# Minibinder design against ribonuclease VapC

The target is ribonuclease VapC from Chloroflexota.

Target sequence: MRFVDTNIPLYAVSPHPEDILKRRVSRELLAQNTDQLALSVQVLGELYFQVTRPTRSGTLTHNEAVTVIEELKRHHVQPLTPETFDMAMHYRESFGLSYWDCLILAAAKQSECDAVYSEDMSASQDYDGIRVINPFAAASELAPV

Starting design, a 69-residue minibinder: MTRSELREALKSIYYFVQYAKDNGIELSEEQKSELRRQLLLIILGFARNGDSMDDELEEIEQAIWEFLE

Predicted starting complex, target first:
Amino acid sequence: MRFVDTNIPLYAVSPHPEDILKRRVSRELLAQNTDQLALSVQVLGELYFQVTRPTRSGTLTHNEAVTVIEELKRHHVQPLTPETFDMAMHYRESFGLSYWDCLILAAAKQSECDAVYSEDMSASQDYDGIRVINPFAAASELAPV
Amino acid sequence: MTRSELREALKSIYYFVQYAKDNGIELSEEQKSELRRQLLLIILGFARNGDSMDDELEEIEQAIWEFLE
């Protein structure tokens, strides 16, 4: 099981031509079987907020955002619970990561993930047996910028 | 939907968009929103099937996005 951070679905639905290469990689990751990927309620909420922002270029309506989120729910969606928060606080004490990154790690641990796909979470590569993978670094050799 | 059905659905939107452009047809925001929803479902349908989009389909997708801005 591998956990998907918010930037992955955000790139996958991007209308912007400058995102084409990251969009391809993100769509390939999301093509994995429903028993291989996890997201969390936090990730879905962050996605909704980001795609509906009034100042975003190519802002989606509420109905368009819900359409995307309903398709993503075919994957495992880890709930946000008090136990998730407690684990995130332990990770913040142990690793000194941001609050939001600690919640991602906690959800990944609770969904029994061995890795997180993330663009931004790369200060250290291993957290409590969870490997952070930047999927866009692997694609850089094929990617025009 | 199959890869072939998804490909045809995407091309159908593209042909409609080209027709609208050539004839000066203006779409309402409701019509644009519905076409964006259909486009998103097609895009995510390719991902659901484990299918890739070739360069032609990606160019078509980008042209549709630009029209629906």
């Amino acid at each position: 099981m591998r956990f998907v951070d918010t930037n992955i679905p955000l790139y996958a639905v991007s209308p912007h031509p400058e995102d084409i290469l990251k969009r391809r990689v993100s769509r390939e990751l999301l093509a994995q079987n429903t028993d291989q990927l996890a997201l969390s309620v936090q990730v879905l909420g962050e996605l909704y907020f980001q795609v509906t922002r009034p100042t975003r270029s190519g802002t989606l309506t509420h109905n368009e955002a819900v359409t995307v989120i309903e398709e993503l729910k075919r994957h495992h969606v880890q709930p946000l619970t008090p136990e998730t928060f407690d684990m995130a606080m332990h990770y913040r004490e142990s690793f000194g990561l941001s609050y939001w990154d600690c919640l991602i790690l906690a959800a990944a641990k609770q969904s029994e993930c061995d890795a997180v796909y993330s663009e931004d979470m790369s200060a250290s590569q291993d957290y409590d047996g969870i490997r952070v993978i930047n999927p866009f670094a692997a694609a850089s050799e094929l990617a025009p910028v | 939907m199959t890869r072939s059905e998804l490909r045809e659905a995407l091309k159908s939107i593209y042909y409609f968009v080209q027709y609208a452009k050539d004839n000066g047809i203006e779409l309402s925001e409701e019509q644009k929103s519905e076409l964006r929803r259909q486009l998103l479902l097609i895009i995510l349908g390719f991902a659901r099937n484990g299918d890739s989009m070739d360069d032609e389909l990606e160019e078509i997708e980008q042209a549709i996005w630009e029209f629906l801005e």

All structures and outcomes described here are computational predictions, and none comes from an assay.

Variant 1. The p.Leu40Phe variant, modelled in complex with the target, appears to be a weaker binder than the starting design. Leu40, in the binder's second helix, rests against the target's Val13, Leu60 and Val68. Phenylalanine keeps these hydrophobic partners and also reaches Glu64. Nearby, binder Leu44 picks up target Val13, and binder Arg48 forms a hydrogen bond to the backbone of target Arg74. The added contacts do not explain the decline, and the starting sequence remains the working design.

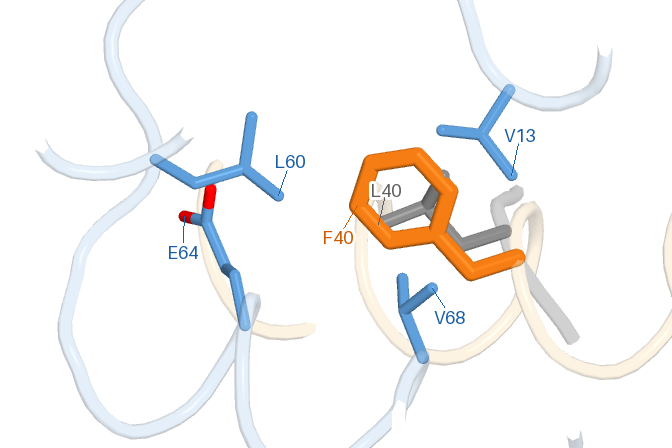
Close-up of p.Leu40Phe, with the old side chain in gray, the new one in orange, and target residues Val13, Leu60, Glu64 and Val68 in blue. These views use one predicted model apiece and draw its polar contacts as dashes; only those that persist from model to model count as bonds in the text.

Variant 2. Carrying p.Arg36Lys, the binder is expected to attach to the target less firmly. Arg36, in helix 2, lies against the target's Glu64 and forms a salt bridge with it, and lysine does both as well. The difference may lie in the quality of the pairing, since arginine's flat guanidinium group offers a carboxylate more hydrogen-bonding options than lysine's amine does. Arg36 stays.

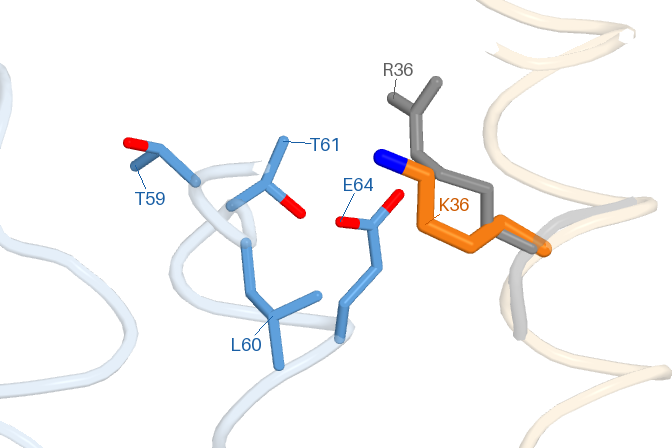
Position 36 in p.Arg36Lys, with target residues Thr59, Leu60, Thr61 and Glu64.

Variant 3. The model says p.Glu61Ser greatly weakens the interface with the target. Glu61, in the binder's third helix, forms a salt bridge with the target's Arg27. Serine is uncharged and much shorter, and with it the binder cannot be placed reliably on the target. There are thus no new contacts to compare, but the result suggests that this charge pair helps anchor helix 3. The edit is dropped.

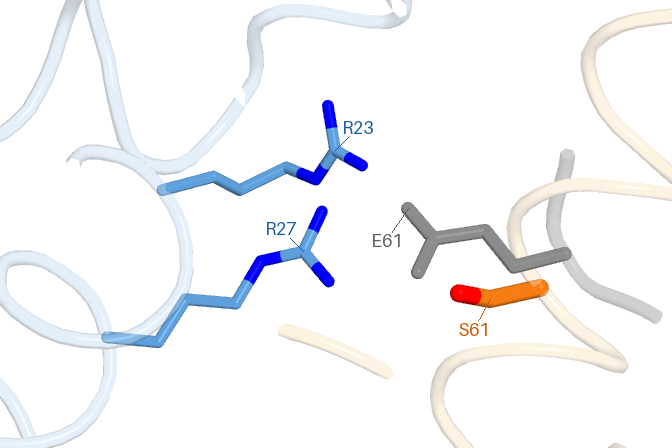
The site of p.Glu61Ser, with target residues Arg23 and Arg27.

Variant 4. Applied to the working design, p.Ile43Gln is predicted to yield a much looser binder. Ile43, in helix 2, sits against the target's Arg27, and the glutamine variant has no dependable binding mode. Although arginine is charged at its tip, its stem is a hydrocarbon chain that can pair well with a nonpolar neighbour. A polar amide is probably a poor substitute in that role, and Ile43 is retained.

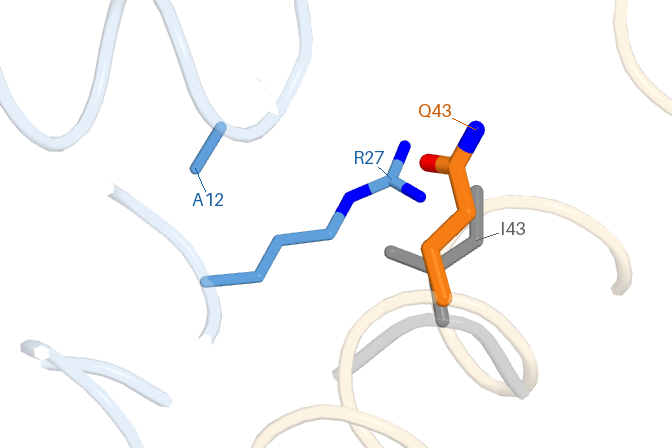
The site of p.Ile43Gln, with target residues Ala12 and Arg27.

Variant 5. The p.Arg37Leu variant is predicted to associate with the target far less readily than the working design. Arg37, in helix 2, lies along the target's Asn63 and Glu64 and donates a hydrogen bond to Thr67. Leucine still touches Glu64 and Thr67, but loses Asn63 and cannot make the hydrogen bond. Other binder residues adjust: Leu40 gains target Glu64, Leu44 gains Thr67 and Gln62 gains Ile20, while Glu58 stops resting on Arg24. This polar stretch of the target seems to suit a long, charged side chain better than a nonpolar one. Arg37 stays.

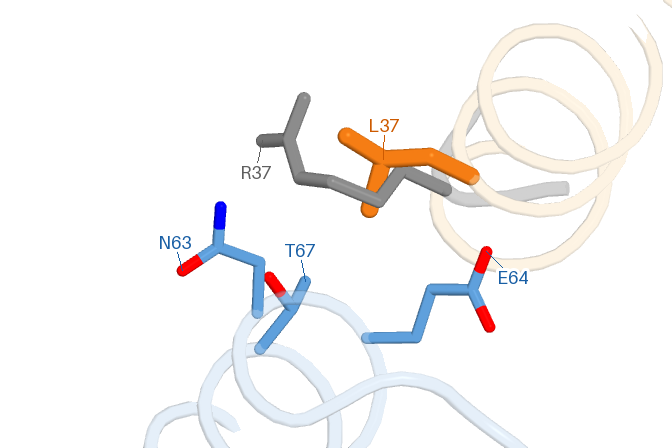
Position 37 in p.Arg37Leu, with target residues Asn63, Glu64 and Thr67.

Variant 6. With p.Leu44Phe, the binder outperforms the working design in predicted binding. Leu44, in helix 2, contacts the target's Val68 and Glu71. Phenylalanine keeps both and extends to Val13 and Leu72, so it spans hydrophobic residues from separate helices of the target. The likely reason for the gain is that the ring fills nonpolar space that leucine leaves open. The edit is carried forward, and the working design now has Phe44.

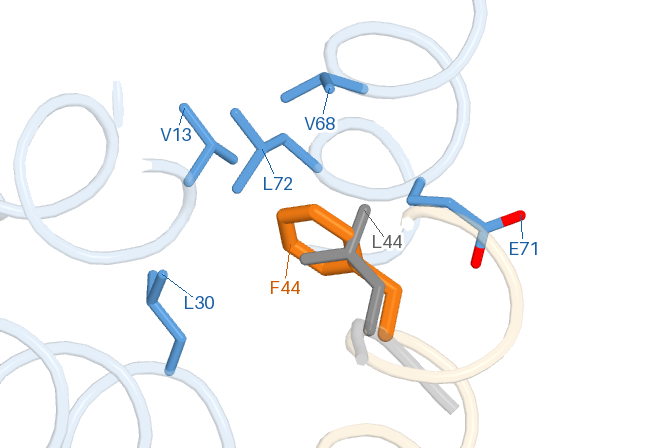
Position 44 in p.Leu44Phe, with target residues Val13, Leu30, Val68, Glu71 and Leu72.

Variant 7. Modelled with the target, the p.Arg48Ala variant seems about the same as the working design. Arg48, in helix 2, forms a salt bridge with the target's Glu71 and lies against Arg74. Alanine gives up the salt bridge but still touches Arg74. Losing an attraction to Glu71 may be offset by removing a positive charge from beside Arg74, or the bridge may simply contribute little. The working design keeps Arg48.

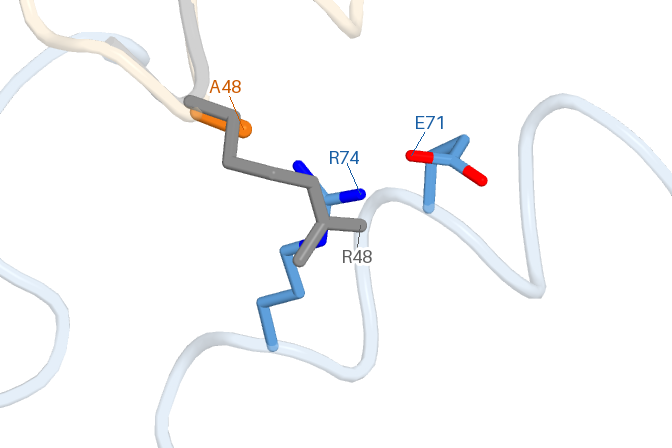
Position 48 in p.Arg48Ala, with target residues Glu71 and Arg74.

Variant 8. Carrying p.Ala47Tyr, the binder is expected to hold the target much less firmly. Ala47, in helix 2, touches the target's Ala31, and its backbone forms a hydrogen bond with Arg74. Tyrosine contacts Arg27, Glu28 and Ala31, but the backbone hydrogen bond disappears. Binder Phe44 also loses target Leu72, and binder Glu58 no longer lies against Arg24. These losses suggest that the rigid ring fits poorly and nudges the binder out of its seat. The edit is not kept.

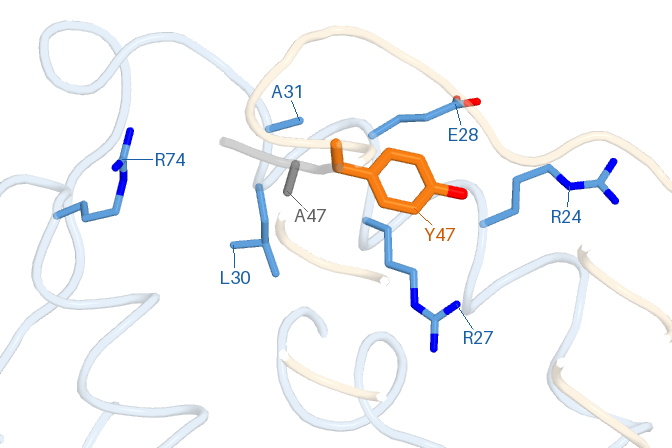
Position 47 in p.Ala47Tyr, with target residues Arg24, Arg27, Glu28, Leu30, Ala31 and Arg74.

Variant 9. According to the model, p.Leu41Arg weakens the interface. Leu41, in helix 2, covers the target's Thr67 and Glu71. An arginine might be expected to pair with Glu71, but it makes no salt bridge and touches only Thr67. Leucine's compact nonpolar surface apparently serves this spot better than a charge that finds no partner. Leu41 stays.

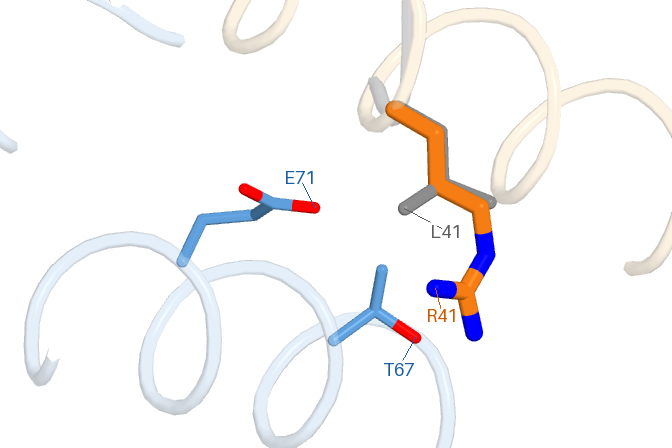
Position 41 in p.Leu41Arg, with target residues Thr67 and Glu71.

Variant 10. The edit p.Trp65Gln yields a much looser binder in the prediction. Trp65, in helix 3, rests on Pro15 in a loop of the target. Glutamine also reaches Pro15, while elsewhere binder Ser33 loses a hydrogen bond to target Thr61. Aromatic rings pack well against proline, so the smaller, polar side chain probably makes a poorer version of the same contact. Trp65 is retained.

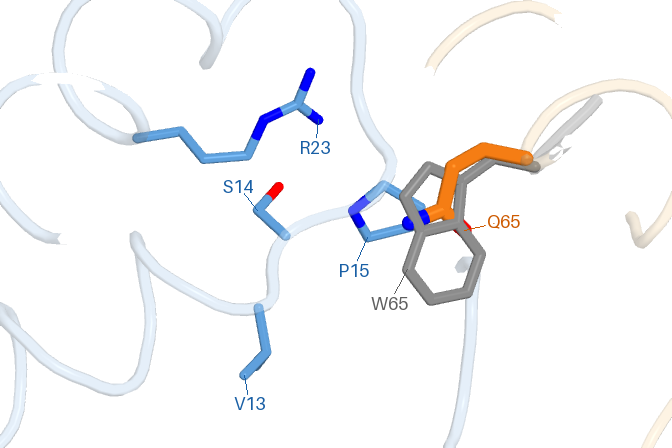
Position 65 in p.Trp65Gln, with target residues Val13, Ser14, Pro15 and Arg23.

Variant 11. The p.Leu40Gly variant is predicted to associate far less readily than the working design. In the working design, binder Leu40 contacts the target's Val13, Glu64 and Val68. With glycine, the model finds no trustworthy arrangement of the complex. Removing the side chain presumably leaves a gap over the hydrophobic valines, and glycine's flexibility may also destabilize helix 2. The edit is dropped.

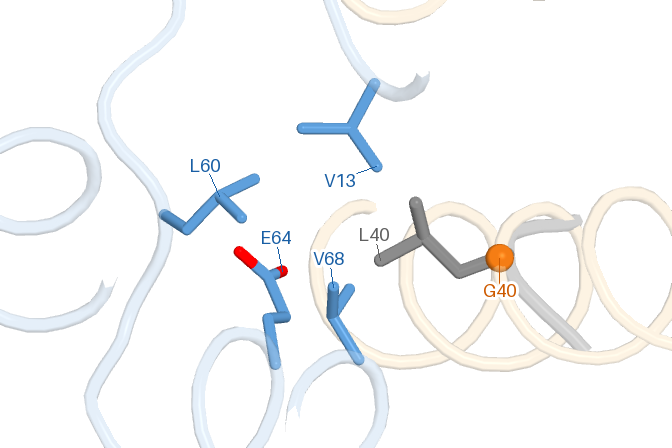
The site of p.Leu40Gly, with target residues Val13, Leu60, Glu64 and Val68.

Variant 12. With p.Asp55Glu, the binder roughly matches the working design in predicted binding. Asp55, in helix 3, forms a salt bridge with the target's Arg24. Glutamate has the same charge on a longer side chain, yet makes no consistent contact with the target. The bridge therefore looks dispensable, perhaps because binder Glu58 can also pair with Arg24. The working design keeps Asp55.

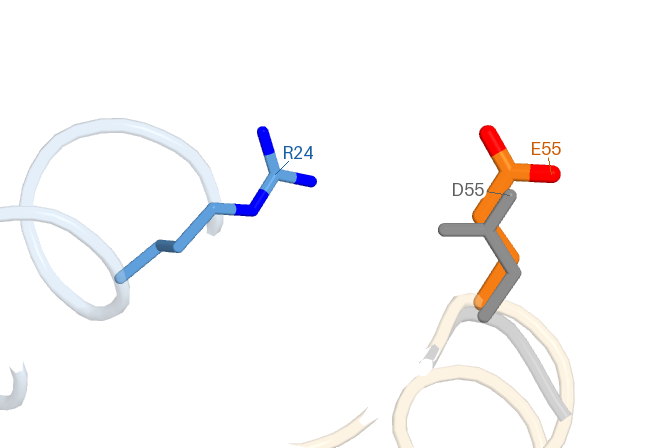
Position 55 in p.Asp55Glu, with target residue Arg24.

Variant 13. The p.Ala47Met variant, modelled in the complex, appears to be a stronger binder. Methionine keeps alanine's contact with the target's Ala31 and adds Arg27 and Leu30, although the backbone hydrogen bond to Arg74 is lost. Binder Glu61 gains a salt bridge with target Arg23, and binder Glu58 stops resting on Arg24. Tyrosine at position 47 also loses the Arg74 bond and the Glu58 contact, so those losses alone cannot account for its result. More plausibly, methionine's slim, flexible chain reaches Leu30 where the ring does not, and does so without pulling binder Phe44 off target Leu72. Met47 joins Phe44 in the working design.

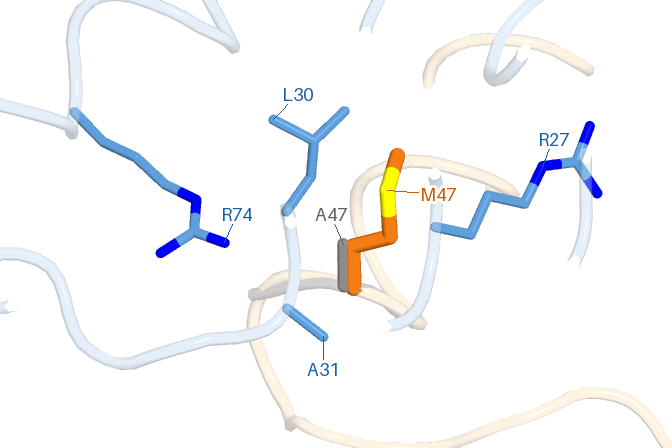
Position 47 in p.Ala47Met, with target residues Arg27, Leu30, Ala31 and Arg74.

Variant 14. Carrying p.Leu40Trp, the binder is expected to attach less firmly. Binder Leu40 now contacts the target's Val13 and Val68, and the much larger tryptophan reaches only those same partners. Binder Arg37 shifts, trading its packing against target Thr67 for a hydrogen bond to it and contacts with Asn63 and Glu64. The extra bulk may be awkward to accommodate, though the contacts show no clear cause. Leu40 stays.

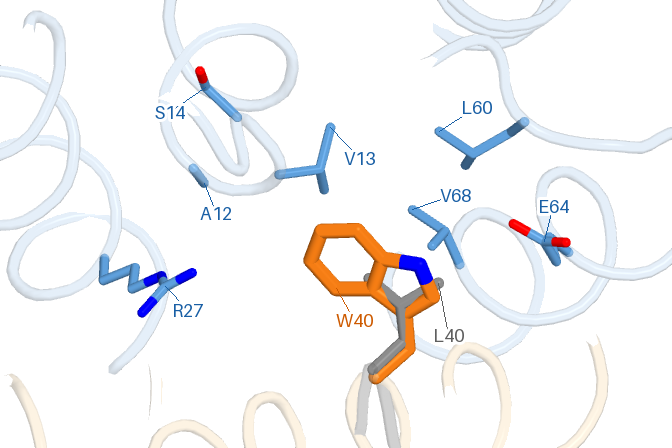
Position 40 in p.Leu40Trp, with target residues including Val13, Leu60, Glu64 and Val68.

Variant 15. The model says p.Leu40Phe, now made alongside Phe44 and Met47, leaves the interface about as strong as before. Phenylalanine keeps leucine's contacts with the target's Val13 and Val68 and adds Leu60, while the backbone of binder Met47 forms a hydrogen bond with target Arg74. The same edit is unfavorable in variant 1, so its effect seems to depend on the surrounding residues. In neither setting do the added contacts bring a predicted gain, and Leu40 is retained.

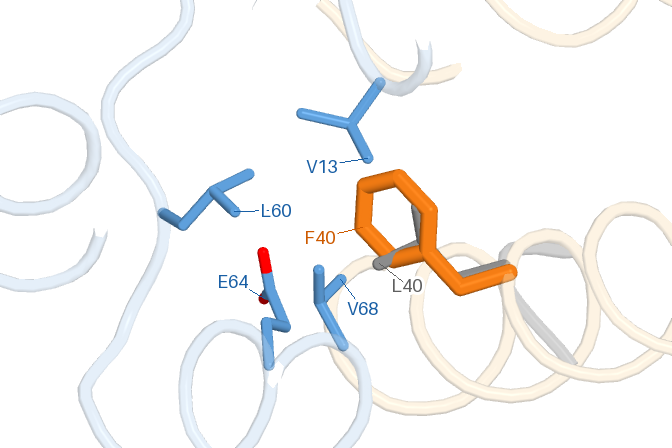
Position 40 in p.Leu40Phe on the binder carrying Phe44 and Met47, with target residues Val13, Leu60, Glu64 and Val68.

Variant 16. Applying p.Gln62Tyr yields a binder predicted to be roughly equivalent to the working design. Gln62, in helix 3, touches the target's Pro17 and forms hydrogen bonds with Arg23 and the backbone of Pro15. Tyrosine lies across Pro15, His16, Pro17, Ile20 and Arg23, keeping a hydrogen bond to Arg23 and moving the backbone bond to His16. Binder Arg37 and Leu40 gain contact with target Glu64, and binder Asp55 pairs with Arg24. The contacts do not reveal why this broader footprint brings no advantage. Gln62 stays.

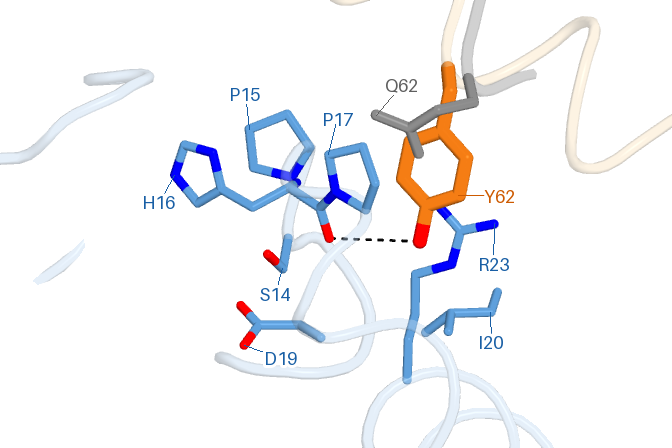
Position 62 in p.Gln62Tyr, with target residues including Pro15, His16, Pro17, Ile20 and Arg23.

The best design overall is variant 13, which carries p.Leu44Phe and p.Ala47Met. It is predicted to bind far better than the starting design, and its interface is modelled with confidence.

Final design: MTRSELREALKSIYYFVQYAKDNGIELSEEQKSELRRQLLLIIFGFMRNGDSMDDELEEIEQAIWEFLE

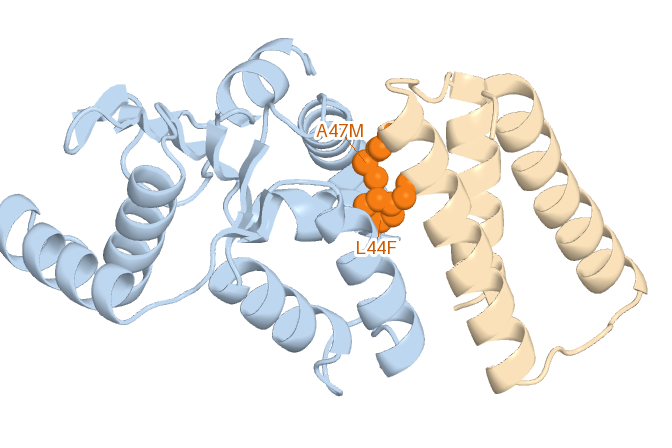
The whole final complex, with the target in pale blue, the binder in pale orange, and the side chains changed by p.Leu44Phe and p.Ala47Met as orange spheres.

Against this target, the predictions favor a row of nonpolar side chains along binder helix 2, each sized to its site. Position 40 suits leucine over the target's Val13 and Val68: phenylalanine is at best neutral, tryptophan is worse and glycine is far worse. Position 44 benefits from phenylalanine, which reaches target Val13 and Leu72, and position 47 from a flexible methionine against target Arg27, Leu30 and Ala31. Leu41 and Ile43 do better than the charged or polar replacements tried, even though their target partners are themselves polar or charged.

Around that row, the predictions favor arginine at binder positions 36 and 37, facing the target's Glu64 and Thr67. On helix 3, they favor glutamate at 61 for the target's Arg23 and Arg27, and tryptophan at 65 over target Pro15. Binder positions 48, 55 and 62 tolerate the replacements tried, so not every salt bridge is essential and a broader contact does not always help. The changes to avoid are removing the charge at 37 or 61, swapping Arg36 for lysine, making 41, 43 or 65 polar, emptying or overfilling 40, and placing a bulky, rigid tyrosine at 47.